User: How does a small helical binder hold a surface that crowds acidic side chains around a few greasy patches? Charge alone would leave the greasy patches uncovered, and grease alone would leave the acids without partners. The target is Cys-tRNA(Pro)/Cys-tRNA(Cys) deacylase from Cyanophyceae, possibly just one domain of it, and the binder is a 65-residue minibinder.

Target sequence: MKTNAVRVLDNLGIAYELREYEVDPDNLAAESVAEKIGLPPEQVFKTLVARGDRNGICLAVIGGNMQLDLKALAKLSGDRKIETVPLKEVQPLTGYIRGGVTALACKKDYPVYVDELIELFDVISISAGMRGLQILLAPSDYLRAVKGKIGAIAQDK
Starting binder sequence: SKEEEIEEVVKRFARYVKAIVKLAEWHIKKAGPSGKLSEEQRERYEKLFKRDFKRFKEDLEKILQ

Co-folded model of the target and the binder:
Amino acid sequence: MKTNAVRVLDNLGIAYELREYEVDPDNLAAESVAEKIGLPPEQVFKTLVARGDRNGICLAVIGGNMQLDLKALAKLSGDRKIETVPLKEVQPLTGYIRGGVTALACKKDYPVYVDELIELFDVISISAGMRGLQILLAPSDYLRAVKGKIGAIAQDK
Amino acid sequence: SKEEEIEEVVKRFARYVKAIVKLAEWHIKKAGPSGKLSEEQRERYEKLFKRDFKRFKEDLEKILQ
């Protein structure tokens, strides 16, 4: 199935694998997705939408078992203060619904910040832009596709 | 302060080590009752430890010198 996110990868000549999983509408957590596709939760990356007081909307990509370090993100983005956006703003800002948010092919070309632990893996999993579909690809290819800037932006829950 | 900088460098290195340990535990568990890392996985984790340790040393040297 070709989503807009997958089309971006095709256009860049990036190799990837697609994995489908059965959506549980009562449990959209990245850890549940990881179990269903047979990967460690640390290898499944989630995309969060954040708003900085100086530079506006950005995307933060972190391990599925972790939480965003807002102070670290603010330093990396050049903002004094950052907050995650309310859930109801996610779809208008990105074009994606909860459980299907991805940095690929957003409605607007937002800056993308990626937690440095992504480099630990040969392959990572990210949303294909819809529930029930994940993209597996090399982190270096992903960083190139999203023009990601790496930093230490995640912390343990 | 210099102590705060050292602490941050140590914390960053610890994050990588913890991540590698958790990944190794997952692979061992997946391998079943005879679970152990393959030679390829062992070499990969060693290479990652060496890379992260080199980065740690460089960061520490900048603070101390």

What does the starting design do with that surface?

Expert: First, a caution: every structure and every outcome here is computed, and no binding has been measured. In the modelled complex, the target offers acids at E35, E42, D115, E116, E119, D122 and D156, with greasy surface at L39, P40, L117, L120 and F121. The binder answers mainly with helix 1. Its R12, R15 and K18 pair with target acids, while Y16, A19, I20, L23 and W26 cover nonpolar surface. Helix 2 adds R44 and L48 near the target's L120 to D122 stretch. This starting design is the first current lead.

User: Start with helix 2. What happens with R44F?

Expert: In the current lead, the binder's R44 forms a salt bridge with the target's D122, hydrogen-bonds to the backbone of L120 and lies against F121. The R44F variant is about as likely to bind, by the model, so the lead stays. F44 has no lasting contact with the target. An aromatic ring cannot replace the arginine's charge pairing, yet losing those contacts carries no predicted cost, and the contacts don't say why.

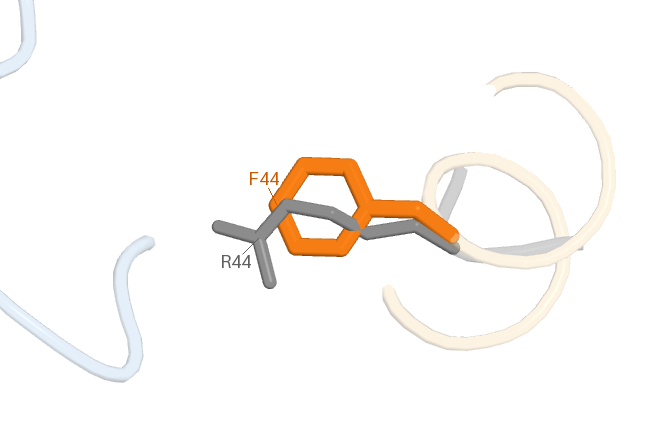
Close-up of R44F, with the old side chain in gray and the new one in orange; target residues would be blue, but none is close enough to be drawn. Here and below, any dashes link polar atoms that lie close in one sampled model; the text counts only contacts that most of the models share.

User: Now W26I, on helix 1. That tryptophan covers the target's G38, L39 and P40.

Expert: This variant is less likely to bind, by the model, and is not carried forward. The prediction no longer settles on a dependable placement for the binder, so contacts for I26 can't be read with any trust. A likely reason is size: isoleucine is greasy too, but it has much less surface than tryptophan to spread over that loop.

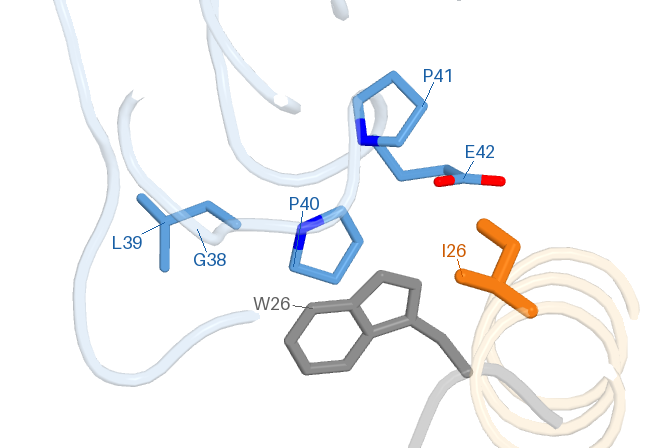
Close-up of W26I near the target's G38, L39, P40, P41 and E42.

User: What about R12A, which removes the arginine that pairs with the target's E116?

Expert: The prediction hardly moves: the variant is as likely to bind as the current lead, which stays in place. A12 makes only slight contact with E116, and the salt bridge is gone. The binder's R15 now also touches the target's A152. Since R15 already pairs with E116 in the lead, that acid may not depend on R12 alone.

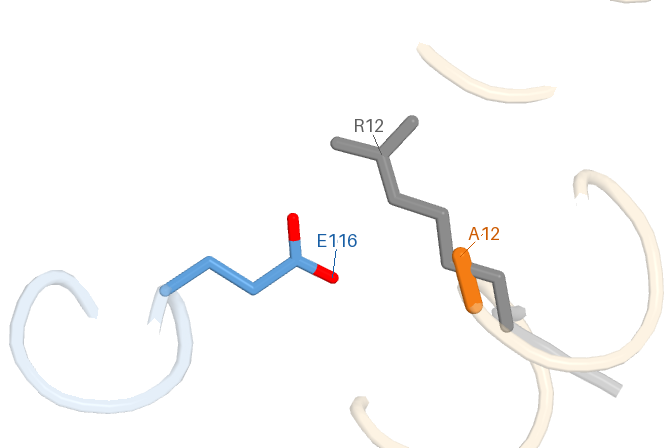
Close-up of R12A beside the target's E116.

User: And R55H, further along helix 2?

Expert: R55 has only a light touch on the target's E116 and E119 to begin with. The model sees no real difference in the likelihood of binding, and the lead is unchanged. H55 keeps no lasting contact. With so little contact at the start, there is probably little to lose.

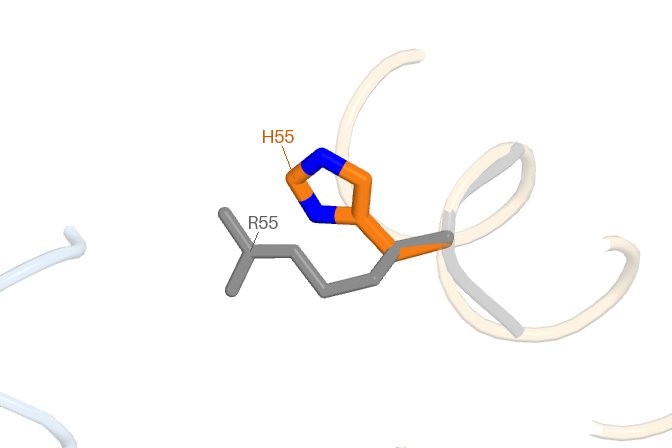
Close-up of R55H, with no target residue close enough to be drawn.

User: Try I20L. The isoleucine rests on the target's L120 from the middle of helix 1.

Expert: By the model, this variant and the current lead are equally likely to bind, so the mutation is not kept. L20 still covers L120, and the binder's W26 also reaches the target's P41. The swap trades one greasy side chain for another of the same size, which probably explains the even result.

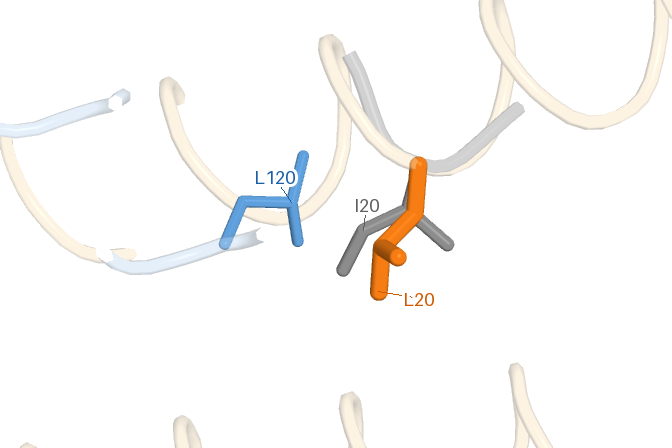
Close-up of I20L against the target's L120.

User: R15 looks like the busiest residue on helix 1: salt bridges to D115 and E116, contact with L117, and a hydrogen bond to the backbone of A154. What does R15M do?

Expert: It leaves the predicted likelihood of binding about where it was, and the current lead remains. M15 only grazes the target's M66, L117 and A154, and the binder's A19 loses its contact with L117. Methionine has no charge to offer the two acids, so a drop would be a fair guess. The contacts don't explain why none is predicted.

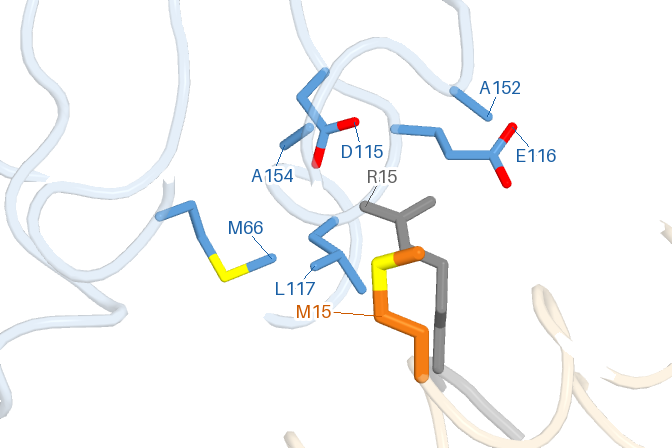
Close-up of R15M among the target's M66, D115, E116, L117, A152 and A154.

User: Next, E3K, near the start of helix 1. Does E3 touch the target at all?

Expert: It has no lasting contact. The variant is neither more nor less likely to bind, by the model, and it is set aside. K3 doesn't reach the target either, although the binder's L23 now touches E42. Reversing a charge out here puts no new partner beside the target's acids, which fits the flat result.

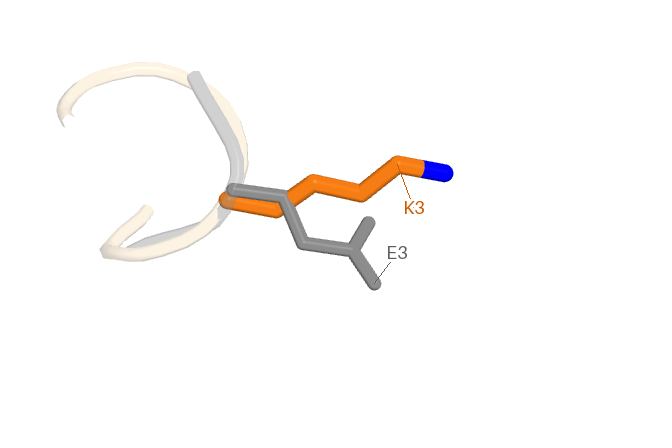
Close-up of E3K, with no target residue close enough to be drawn.

User: L23 sits on the target's P40 and F121. What if it becomes larger and aromatic, as L23Y?

Expert: No clear change is predicted in how likely the design is to bind, so the lead stands. Y23 makes only slight contact with the target's Q43 and F121, and the contact with P40 is lost. The larger ring may simply not fit well in the space that leucine fills.

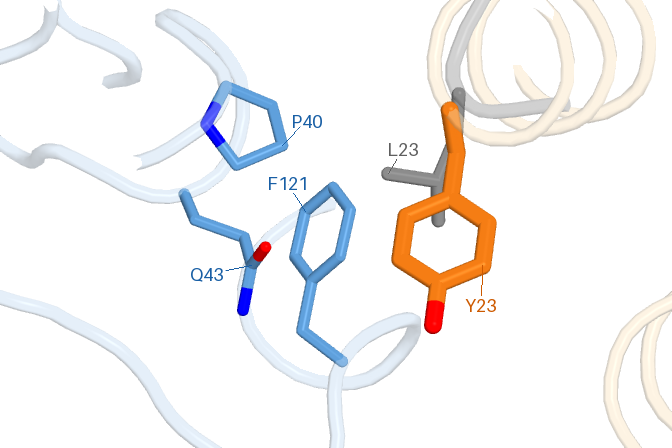
Close-up of L23Y near the target's P40, Q43 and F121.

User: Back to helix 2 with R55L, a greasy residue in place of that lightly touching arginine.

Expert: As with histidine at this position, the variant is about as likely to bind as the current lead, by the model, and is not adopted. L55 has no lasting contact. Leucine can't pair with the nearby E116 and E119, but the arginine was hardly using them in this lead.

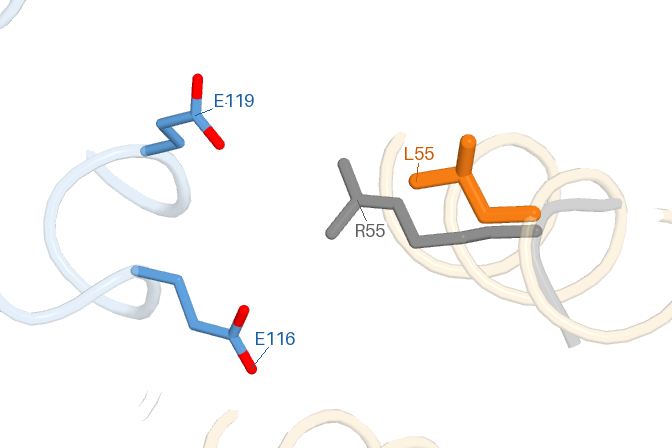
Close-up of R55L near the target's E116 and E119.

User: Y16 lies on the target's L117. What does Y16S do?

Expert: The model rates the two designs as similarly likely to bind, and the lead is kept. S16 is small and polar, and it barely reaches L117. Losing an aromatic contact might be expected to hurt, so the contacts leave this result unexplained.

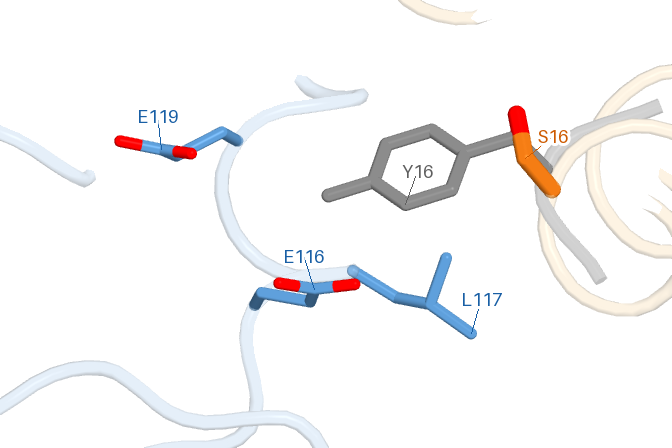
Close-up of Y16S near the target's E116, L117 and E119.

User: Return to position 23 and go smaller: L23A. The leucine there still covers P40 and F121.

Expert: This variant is far more likely to bind, by the model, and it becomes the current lead. A23 still touches both P40 and F121. Around it, the binder's Y16 gains contact with L120, W26 with P41, and H27 with P40. A plausible reading is that the smaller side chain lets its neighbors sit closer to the target, which a bulky tyrosine would not do.

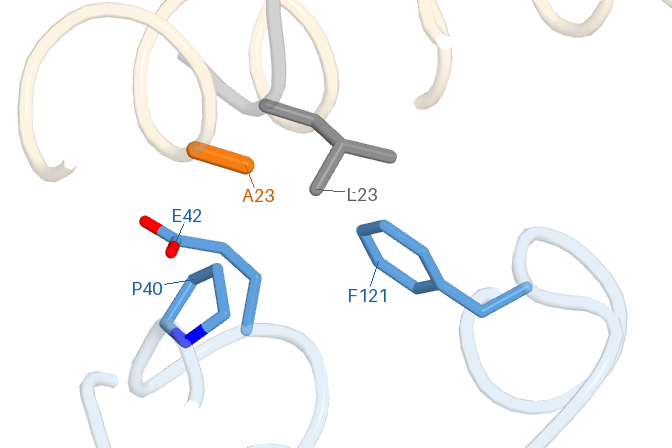
Close-up of L23A beside the target's P40, E42 and F121.

User: With L23A in the lead, what does R12E do? R12 now both lies against the target's E116 and pairs with its charge.

Expert: The variant is less likely to bind, by the model, so the lead keeps its arginine. E12 places a negative charge close to E116, which is also negative. Repulsion between like charges, along with the lost salt bridge, is the likely cause.

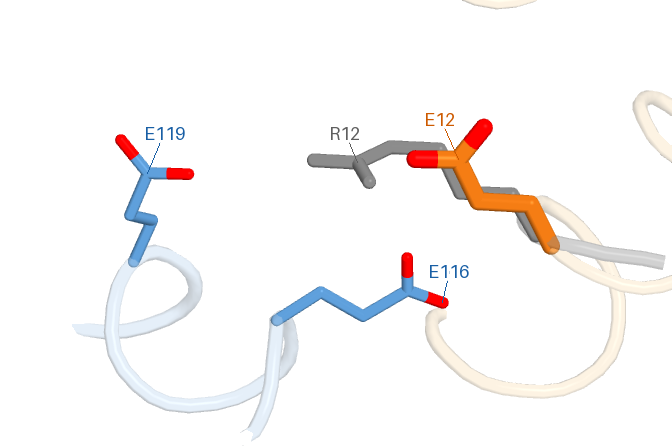
Close-up of R12E facing the target's E116 and E119.

User: And W26L? In this lead the tryptophan spans E35, G38, L39, P40 and P41.

Expert: Binding becomes less likely, by the model, and the mutation is dropped. The binder is placed differently on the target, with L26 touching P40 and E42 and the wider coverage gone. As with isoleucine here, leucine is greasy but probably too small to do the tryptophan's job.

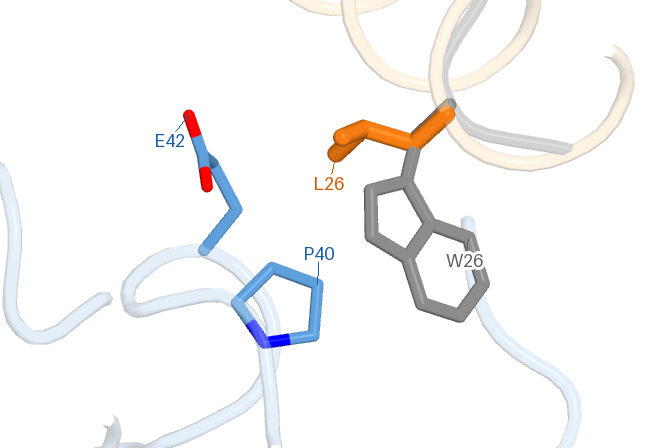
Close-up of W26L near the target's P40 and E42.

User: Position 44 again, this time R44Y. What is R44 doing in the current lead?

Expert: Not much: it lightly touches the target's Q43 and F121. The R44Y variant is more likely to bind, by the model, and becomes the current lead, now carrying L23A/R44Y. Y44 hydrogen-bonds to the backbone of D122, and the binder's K47 gains a salt bridge with D122, while R51 loses a hydrogen bond to the backbone of E119. Tyrosine's hydroxyl probably matters, since phenylalanine has none and found no lasting contact here. That comparison isn't clean, though, because R44F was tried before L23A was in place.

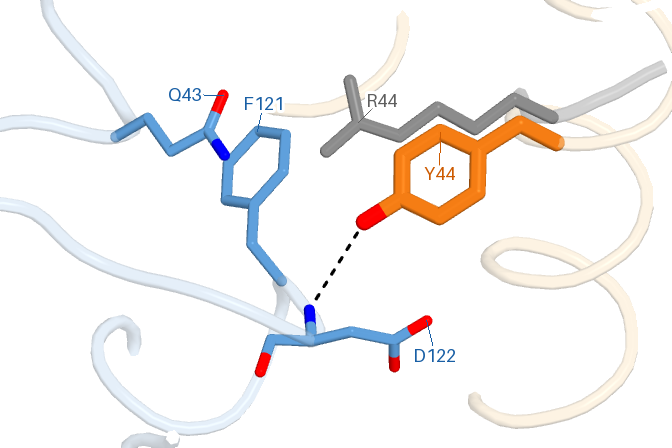
Close-up of R44Y near the target's Q43, F121 and D122.

User: On this lead, what about R15L? R15 still pairs with D115 and E116, covers L117 and hydrogen-bonds to the backbone of A154.

Expert: This variant is far less likely to bind, by the model, and is rejected. L15 rests on the target's M66 instead. The binder's R12 picks up a salt bridge with E116 and Y16 a hydrogen bond to E116, but Y16 loses its contact with L120 and its hydrogen bond to the backbone of E116, and R51 loses its salt bridge with D122. The likely reason is that leucine leaves two acids without their charged partner. Methionine lacks that charge too and cost nothing in the starting design, so the penalty may depend on the rest of the lead.

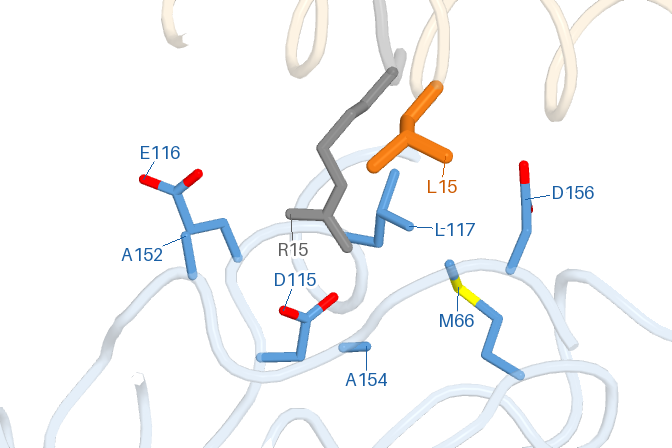
Close-up of R15L among the target's M66, D115, E116, L117, A152, A154 and D156.

User: Then R12L, where the arginine lies against E116?

Expert: The model makes this variant less likely to bind, and the current lead stays. L12 still rests against E116, but the binder's R55 loses its salt bridge with the target's E119. Swapping a positive residue for a greasy one beside an acid is a poor chemical match, which may be the reason. Alanine was tolerated here, but in the starting design.

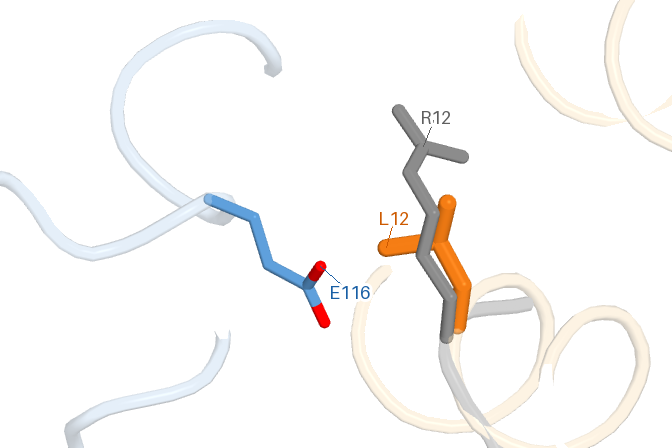
Close-up of R12L beside the target's E116.

User: So which design comes out on top?

Expert: The L23A/R44Y design, which is far more likely to bind than the starting design, by the model.

Final binder sequence: SKEEEIEEVVKRFARYVKAIVKAAEWHIKKAGPSGKLSEEQREYYEKLFKRDFKRFKEDLEKILQ

Its predicted pose is a confident one. Helix 1 supplies most of the interface, and helix 2 holds the L120 to D122 stretch through Y44, K47, L48 and R51, with R55 now paired to E119.

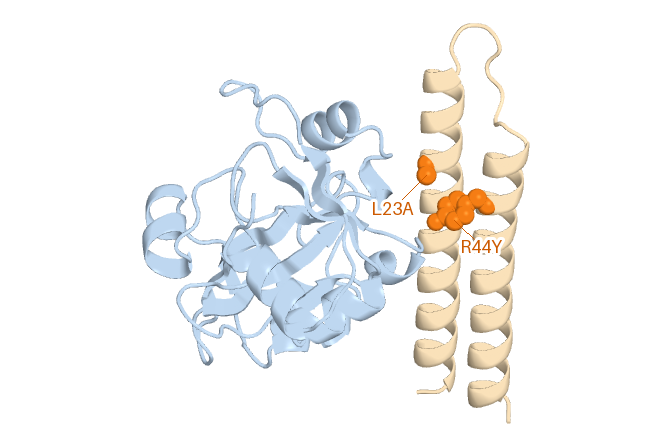
The whole final complex, with the target in pale blue, the binder in pale orange, and the changed side chains, L23A and R44Y, as orange spheres.

User: What does this target want from a binder, then?

Expert: The predictions favor a broad aromatic residue at position 26, over the target's G38 to P41. Both smaller greasy replacements, isoleucine and leucine, are predicted to do worse, so this is the most consistent lesson.

At position 23, they favor a small side chain against P40 and F121. Alanine is predicted to be a large gain over leucine, while tyrosine brings none.

Near the acids, they favor positive charge, with some doubt. At position 15, arginine serves D115 and E116 together; leucine is heavily penalized in the later lead, yet methionine was neutral in the starting design. At position 12, a negative residue is best avoided beside E116, and leucine also does worse, though alanine made no difference earlier. K18, K30, K47 and R51 pair with D156, E35, D122 and D122 in the final model, but none of them was varied, so their importance is only inferred.

At position 44, tyrosine is favored for its hydrogen bond to the backbone of D122. Phenylalanine brought no gain, but in a different lead.

Position 20 accepts either isoleucine or leucine over L120. Positions 16 and 55 look tolerant, but they were varied only in the starting design, and both make more contacts in the final one. That tolerance may not carry over.

Overall, the predictions favor a broad aromatic on the proline-containing loop, a small residue beside it, and positive charge facing the acids. They disfavor trimming the tryptophan or putting negative charge next to E116.